User: The target is a DUF397 domain-containing protein from Actinomycetes.

Target sequence: MATTAKYRPHARGWFTSSRSNNGNQCVEVRFDGDAVLIRDSKYRRNPANRPDEEPVITVTAREWTVFIDSLTERGPATSVLTVHTAEDGHIRLGHGATTLVYTPQEWAAFRAGAIVGEFDRIALPA

Starting nanobody, numbered sequentially along the chain: EVQLVESGGGLVQAGGSLRLSCAASGRTSSILLVGWFRQAPGKERTFVARIIVVNGRTYYADSVKGRFTISRDNAKNTVYLQMNSLKPEDTAIYYCAADLYSNVYGDYQYWGQGTQVTVSS

In silico complex, binder last:
Amino acid sequence: MATTAKYRPHARGWFTSSRSNNGNQCVEVRFDGDAVLIRDSKYRRNPANRPDEEPVITVTAREWTVFIDSLTERGPATSVLTVHTAEDGHIRLGHGATTLVYTPQEWAAFRAGAIVGEFDRIALPA
Amino acid sequence: EVQLVESGGGLVQAGGSLRLSCAASGRTSSILLVGWFRQAPGKERTFVARIIVVNGRTYYADSVKGRFTISRDNAKNTVYLQMNSLKPEDTAIYYCAADLYSNVYGDYQYWGQGTQVTVSS
Repeated sequence: MATTAKYRPHARGWFTSSRSNNGNQCVEVRFDGDAVLIRDSKYRRNPANRPDEEPVITVTAREWTVFIDSLTERGPATSVLTVHTAEDGHIRLGHGATTLVYTPQEWAAFRAGAIVGEFDRIALPA
Repeated sequence: EVQLVESGGGLVQAGGSLRLSCAASGRTSSILLVGWFRQAPGKERTFVARIIVVNGRTYYADSVKGRFTISRDNAKNTVYLQMNSLKPEDTAIYYCAADLYSNVYGDYQYWGQGTQVTVSS
């Protein structure tokens, strides 16, 4: 049985929460077929960082839906994405061996966007 | 800072209706969502309903779906909880709470003082 996954049509490439639009300090997300990619805009601001070593979290569309539902309290679910608050208040988003670190402000913008539905993978009507 | 004041509680017969109000003041443009919670005597506080301010999307606890409606008057910065077909099990102190765009950790940051709802049989 084929089930249409939730997704939202976006322009190709990376996007952020509308609360992050005025800066380059943000959680960046890309929908790519069955995959969802997450990265940190701060990585590319340091010219010493190598582009081919940029940490990128990749999860499936289903894993993303579970994560967004958990983050927005639409249902109790454990996700393969882990969220931990560090002692300094920064938020660590983990998947496997990859960890992305966000400031409280970056994470707040992402969380608000998730709550209002900006990161939902919503199936389009036929 | 945000302040929340609930009103509209009282004593009502089973099957009756009440409308609760949650008036917000202060930095109300910073509010992302407003929730209603309730706490019966000797029980933990539980979720009732929430409304997302910017888009009006609502969520309800299963125990109140079809009987309670959360809504918002944008002009007055007031959120309402219309409670119909009330049952004795709905007896509780009802609290409204606000969650802000700046919130990182997901806990509601501002709470009202609560309003008592008592449903008699």

Expert: Every structure and binding outcome here comes from prediction, and none is measured.

User: What does Tyr59→Phe do in the nanobody's CDR2?

Expert: The calculation disfavors it. Tyr59 rests against the target's Arg74, whereas the Phe design cannot be placed reliably on the target. Only a hydroxyl is removed, so a polar group may be useful here. The starting design remains the baseline.

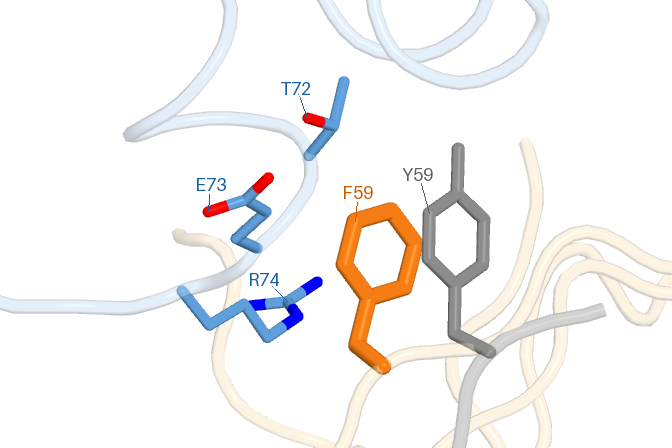
Tyr59→Phe beside target Thr72, Glu73 and Arg74, with the old side chain gray, the new one orange and target residues blue. Each close-up shows one of several predicted models, with close polar atoms joined by dashes; some don't hold up in repeat predictions, and the text doesn't count them.

User: And Val54→Trp, in the same loop?

Expert: That design is expected to be a much weaker binder. Val54 touches Val116 on a target helix, and with Trp the model finds no convincing arrangement. The large indole probably doesn't fit, and Val stays.

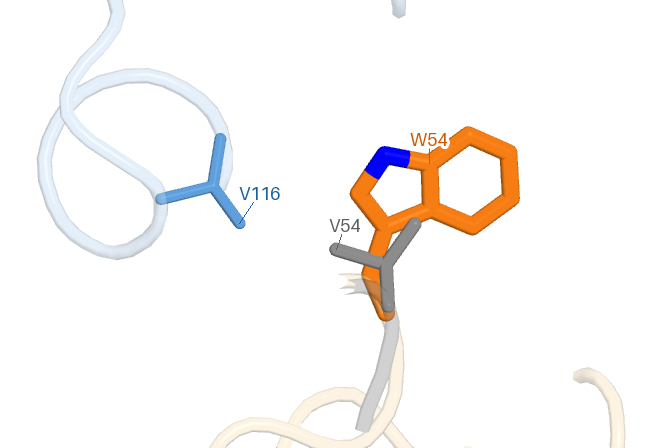
Val54→Trp overlaid on the earlier pose, near target Val116.

User: What about Asp99→Glu together with Tyr101→Phe in CDR3?

Expert: The pair is superior by the score and becomes the baseline. Asp99 forms a salt bridge with the target's Arg111, and the longer Glu bridges to both Arg111 and Arg74. Phe101 keeps tyrosine's contact with target Arg19 but lets go of Ala112, while the binder's Ile52 picks up target Val116. The added charge pairing is a plausible benefit, but this design cannot separate the swaps.

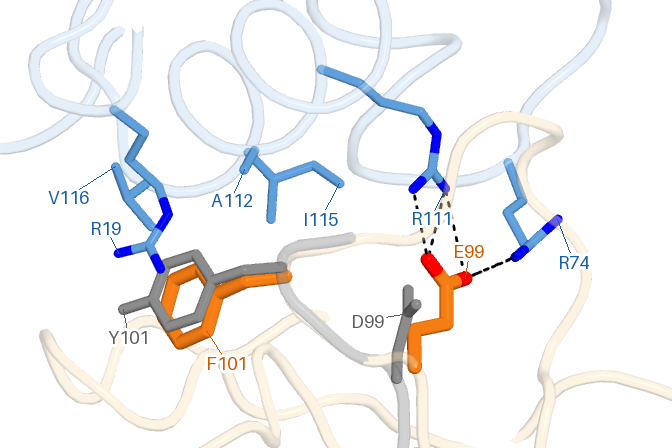
Asp99→Glu and Tyr101→Phe with target Arg19, Arg74, Arg111 and Ala112.

User: How does Tyr59→Asn compare with that baseline?

Expert: It is about level by the score, so Tyr stays. Tyr59 now lies against the target's Glu73, while Asn makes no lasting contact, and the binder's Ile52 loses target Val116. The ring seems dispensable. Asn being tolerated where Phe is not fits a preference for polarity, though the baselines differ.

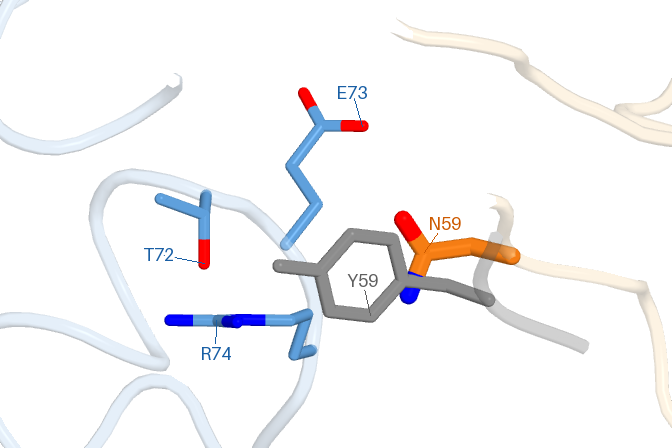
Tyr59→Asn near target Thr72, Glu73 and Arg74.

User: What happens with Phe101→Leu plus Tyr108→Ser?

Expert: The calculation strongly disfavors them, and neither is kept. These CDR3 rings lie against target arginines, Phe101 on Arg19 and Tyr108 on Arg74, and without them no dependable complex emerges. Aromatic faces suit arginine's flat, charged end, but either swap could be responsible.

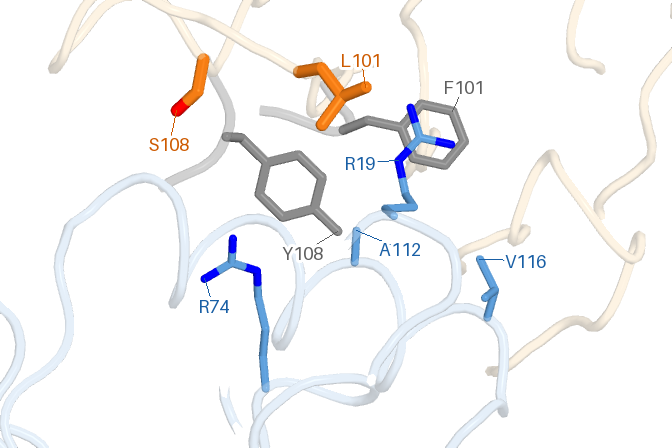
Phe101→Leu and Tyr108→Ser overlaid on the earlier pose, with target Arg19 and Arg74.

User: What about Leu32→Gly in CDR1?

Expert: Much weaker binding is expected, so Leu remains. Leu32 covers Ala112 and Ile115, a nonpolar patch on the target helix, and the Gly design has no trustworthy placement. Glycine presumably leaves that patch bare and may loosen the loop.

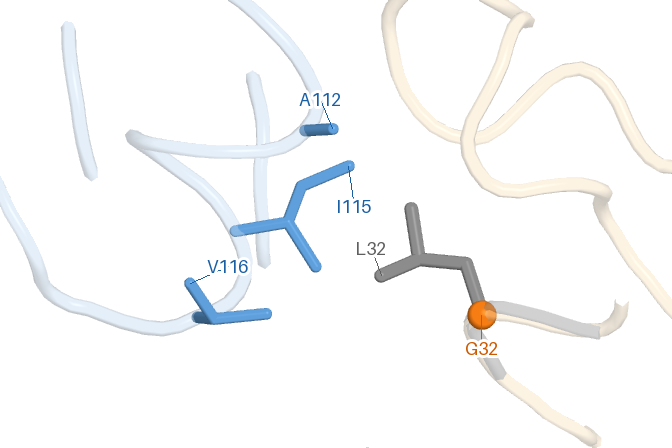
Leu32→Gly overlaid on the earlier pose, facing target Ala112, Ile115 and Val116.

User: And Gly106→Asn in CDR3?

Expert: This swap is favored by the calculation and joins the baseline. Gly106 hydrogen-bonds to the target's Arg74 through its backbone. Asn instead leans on Arg74 and hydrogen-bonds to Arg111, a good partner for an amide oxygen. Nearby, binder Phe101 regains target Ala112, binder Val104 reaches target Ala108, and the binder's Asn103 backbone bonds to Arg111. The whole loop appears to settle more closely.

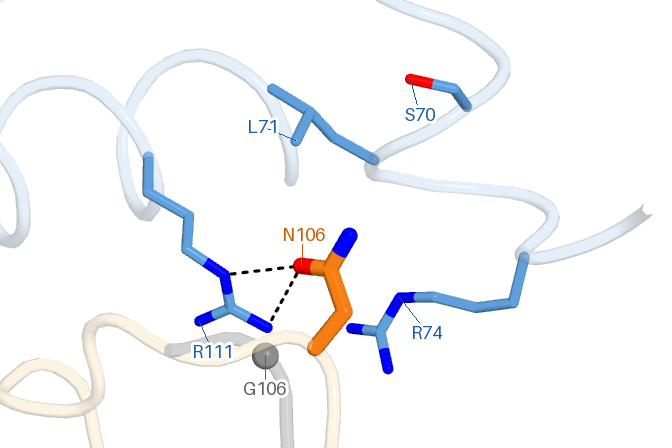
Gly106→Asn among target Ser70, Leu71, Arg74 and Arg111.

User: How does Arg50→Glu fare in CDR2?

Expert: It is far inferior by the score, and Arg stays. Arg50 hydrogen-bonds to the backbone of target Thr72 and Glu73, despite sitting near the similarly charged Arg74. With Glu, the binding arrangement is unresolved. Glu cannot donate those bonds and may be repelled by Glu73, which likely outweighs any attraction to Arg74.

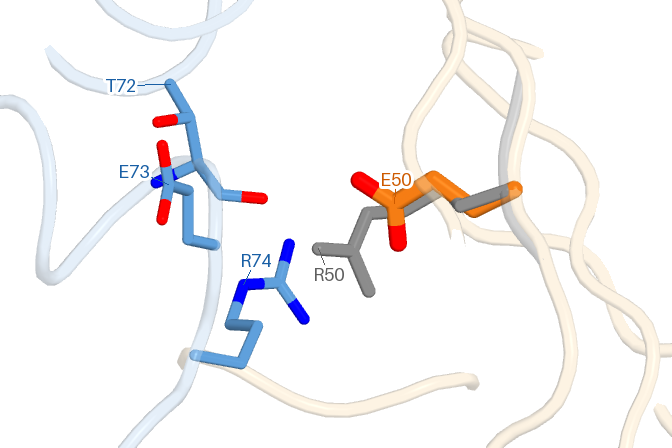
Arg50→Glu overlaid on the earlier pose, beside target Thr72, Glu73 and Arg74.

User: What does Leu32→Ile do?

Expert: It is expected to give a weaker binder and is not adopted. Ile keeps leucine's contacts with target Ala112 and Ile115 and adds Val116. Elsewhere, binder Tyr59 comes away from target Glu73, and binder Asn106 from target Arg74. Branching nearer the backbone may shift how the nanobody sits.

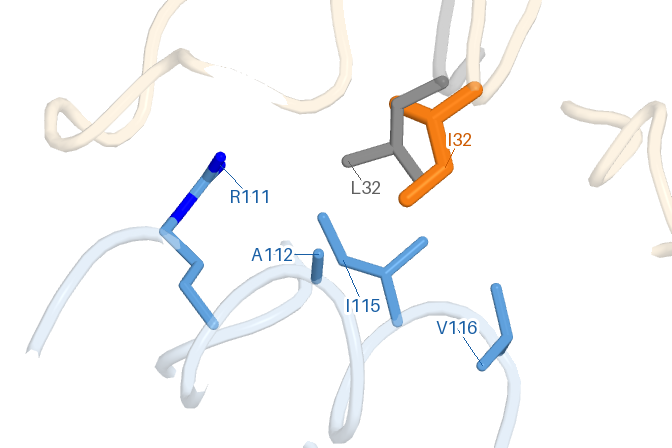
Leu32→Ile against target Ala112, Ile115 and Val116.

User: And Ile52→Phe in CDR2?

Expert: The calculation disfavors it heavily, leaving the baseline unchanged. Ile52 nestles against the target's Ile115, while the Phe design finds no clear seat. Both side chains are nonpolar, so the ring's size and shape are the likely problem.

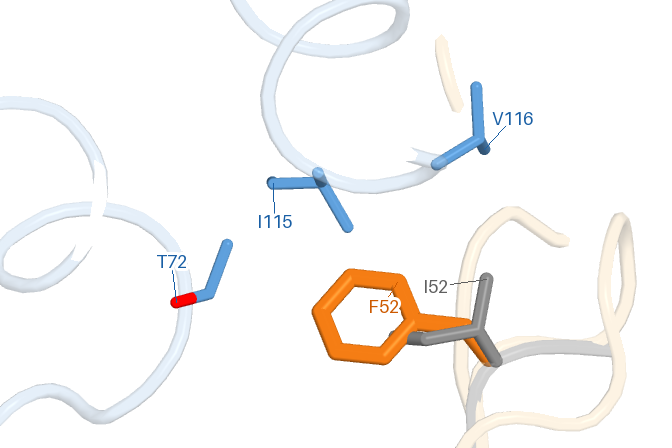
Ile52→Phe overlaid on the earlier pose, near target Thr72, Ile115 and Val116.

User: What comes of Val104→Glu in CDR3?

Expert: A far weaker binder is expected, so Val is retained. Val104 sits against target Pro104, Trp107 and Ala108, and Glu leaves the complex uncertain. Pushing a charge into that nonpolar surface would shed its water with little in return.

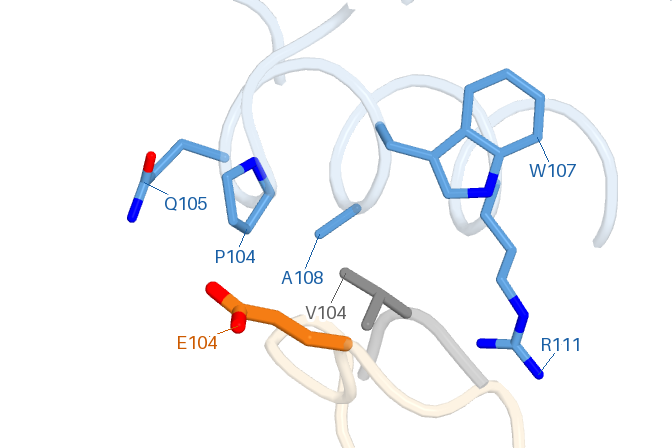
Val104→Glu overlaid on the earlier pose, with target Pro104, Trp107 and Ala108.

User: What about Asn55→His in CDR2?

Expert: By the score it is much inferior, and Asn stays. His preserves the hydrogen bond to the backbone of target Val116 and also presses against that residue. However, the binder's Arg57 loses its salt bridge to target Asp120. The ring may nudge the loop, though the contacts don't fully explain so large a drop.

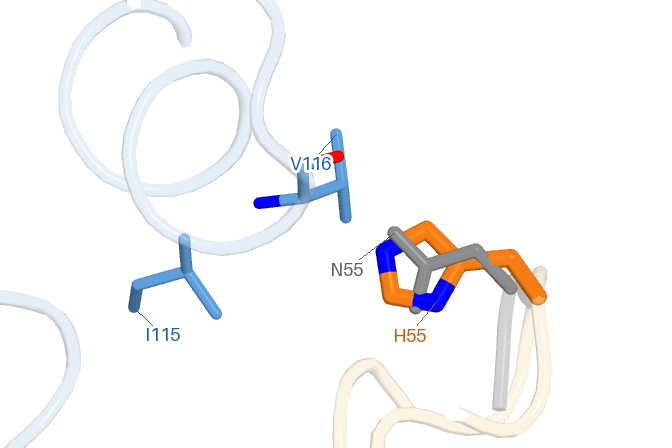
Asn55→His beside target Ile115 and Val116.

User: How does Tyr105→Lys do in CDR3?

Expert: It is expected to be a stronger binder and becomes the baseline. Like Tyr, Lys touches Thr85 on a target strand and hydrogen-bonds to target Arg111 through its backbone. The neighboring binder Asn106 gains a hydrogen bond to the backbone of target Ser70. Lys forms no salt bridge, so the benefit may be indirect, with a flexible chain letting the loop adjust.

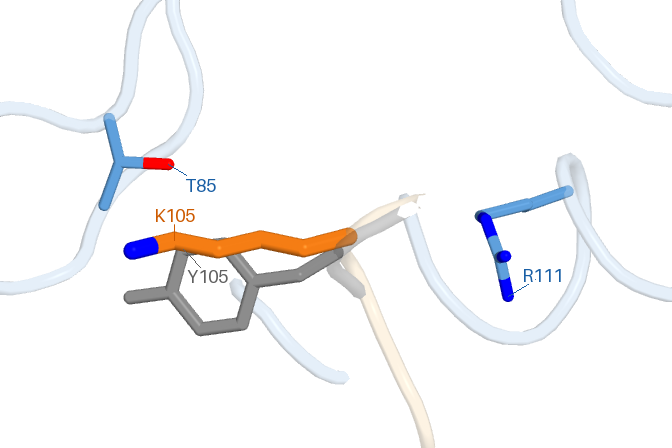
Tyr105→Lys with target Thr85 and Arg111.

User: And Leu33→Phe combined with Arg50→Val?

Expert: Together they are strongly disfavored by the calculation, and both are dropped. CDR1's Leu33 touches target Ile115, while Arg50 bonds to the backbone of target Thr72 and Glu73 and lies along Arg74. The new design has no reliable fit. Val cannot make those bonds and Phe may crowd Ile115, but their effects can't be separated.

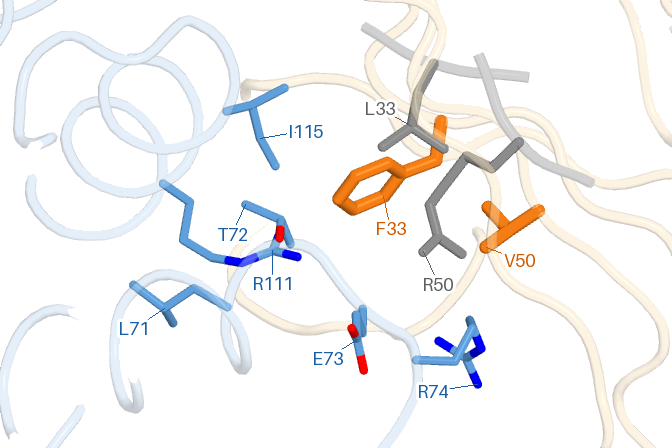
Leu33→Phe and Arg50→Val with target Thr72, Glu73, Arg74 and Ile115.

User: What does Asn103→Asp do in CDR3?

Expert: It is far inferior by the score, so Asn remains. Asn103 hydrogen-bonds to target Arg111 through its backbone, which Asp could also do, yet the Asp design yields no credible complex. The contacts don't explain this, and a nearby arginine evidently doesn't guarantee that an acid helps.

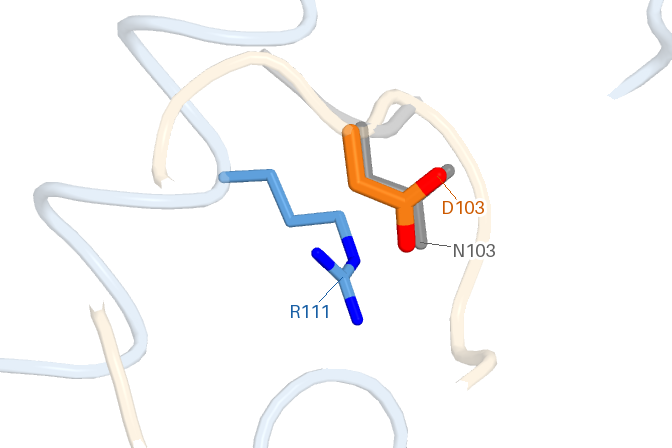
Asn103→Asp near target Arg111.

User: And Val54→Asp?

Expert: Predicted binding is essentially unchanged, and the baseline keeps Val. Asp touches the target's Val116 just as Val does. Set beside the Trp design, this suggests that size matters more here than polarity.

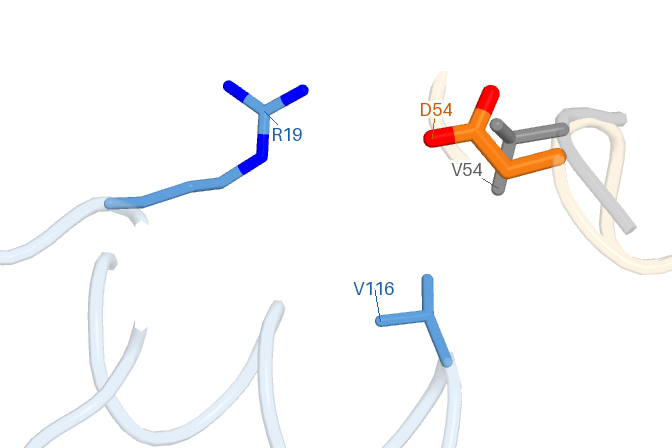
Val54→Asp with target Arg19 and Val116.

User: What about Leu32→Pro?

Expert: The calculation disfavors it sharply, and Leu stays. Where Leu covers target Ala112 and Ile115, Pro gives no settled placement. It is shorter and constrains the backbone, so, like Gly and Ile, it probably cannot reproduce leucine's fit.

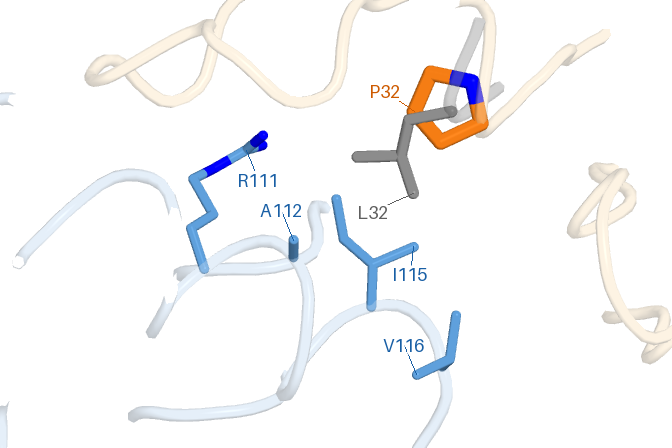
Leu32→Pro overlaid on the earlier pose, facing target Ala112, Ile115 and Val116.

User: What happens with Glu99→Asp?

Expert: Weaker binding is expected, so Glu is kept. Asp still forms salt bridges with target Arg74 and Arg111, and binder Asn103 gains side-by-side contact with Arg111. But binder Asn55 loses its hydrogen bond to the backbone of target Val116. The shorter acid may reach the arginines only by shifting the nanobody. This supports Glu contributing to the earlier paired swap, while Phe101's own share remains unknown.

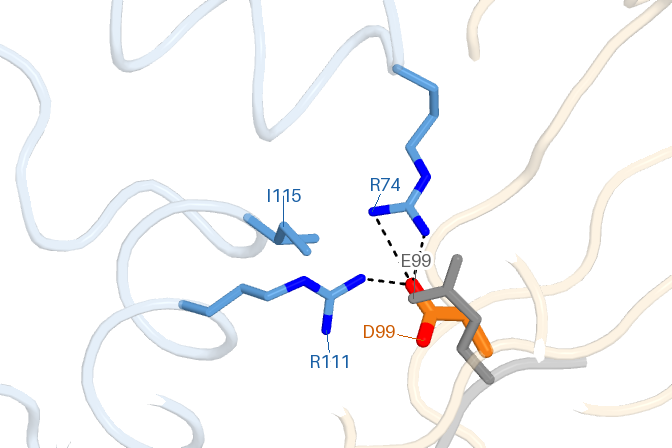
Glu99→Asp with target Arg74, Arg111 and Ile115.

User: Which design comes out best overall?

Expert: The one carrying Asp99→Glu, Tyr101→Phe, Tyr105→Lys and Gly106→Asn, all in CDR3. It is far superior to the start by the score, although its predicted interface is only moderately certain.

Final sequence: EVQLVESGGGLVQAGGSLRLSCAASGRTSSILLVGWFRQAPGKERTFVARIIVVNGRTYYADSVKGRFTISRDNAKNTVYLQMNSLKPEDTAIYYCAAELFSNVKNDYQYWGQGTQVTVSS

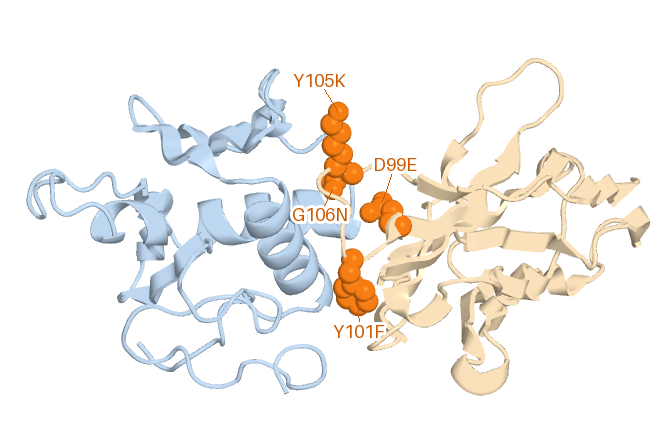
The whole final complex, with the target pale blue, the binder pale orange and side chains that differ from the start as orange spheres.

User: What does this target want from a binder?

Expert: The predictions favor closely fitting aliphatic side chains along the target helix. That means binder Leu32 over Ala112 and Ile115, Leu33 and Ile52 on Ile115, and Val104 against Pro104, Trp107, Ala108 and the strand residue Ile91.

They also favor polar partners for the target's Arg74 and Arg111, with the longer acid Glu at binder position 99 and Asn at 106. Lys is preferred to Tyr at 105, and Asn to Asp at 103. In CDR2, binder Arg50 bonds to the backbone of target Thr72 and Glu73, Asn55 bonds to that of Val116, and Arg57 pairs with Asp120. Binder position 54 accepts a small residue, even a charged one, and 59 accepts Tyr or Asn.

The calculation disfavors bulky rings at binder positions 52, 54 and 55, acids at 50, 103 and 104, Phe at 59, Gly, Ile or Pro at 32, and removing the rings at 101 and 108 together.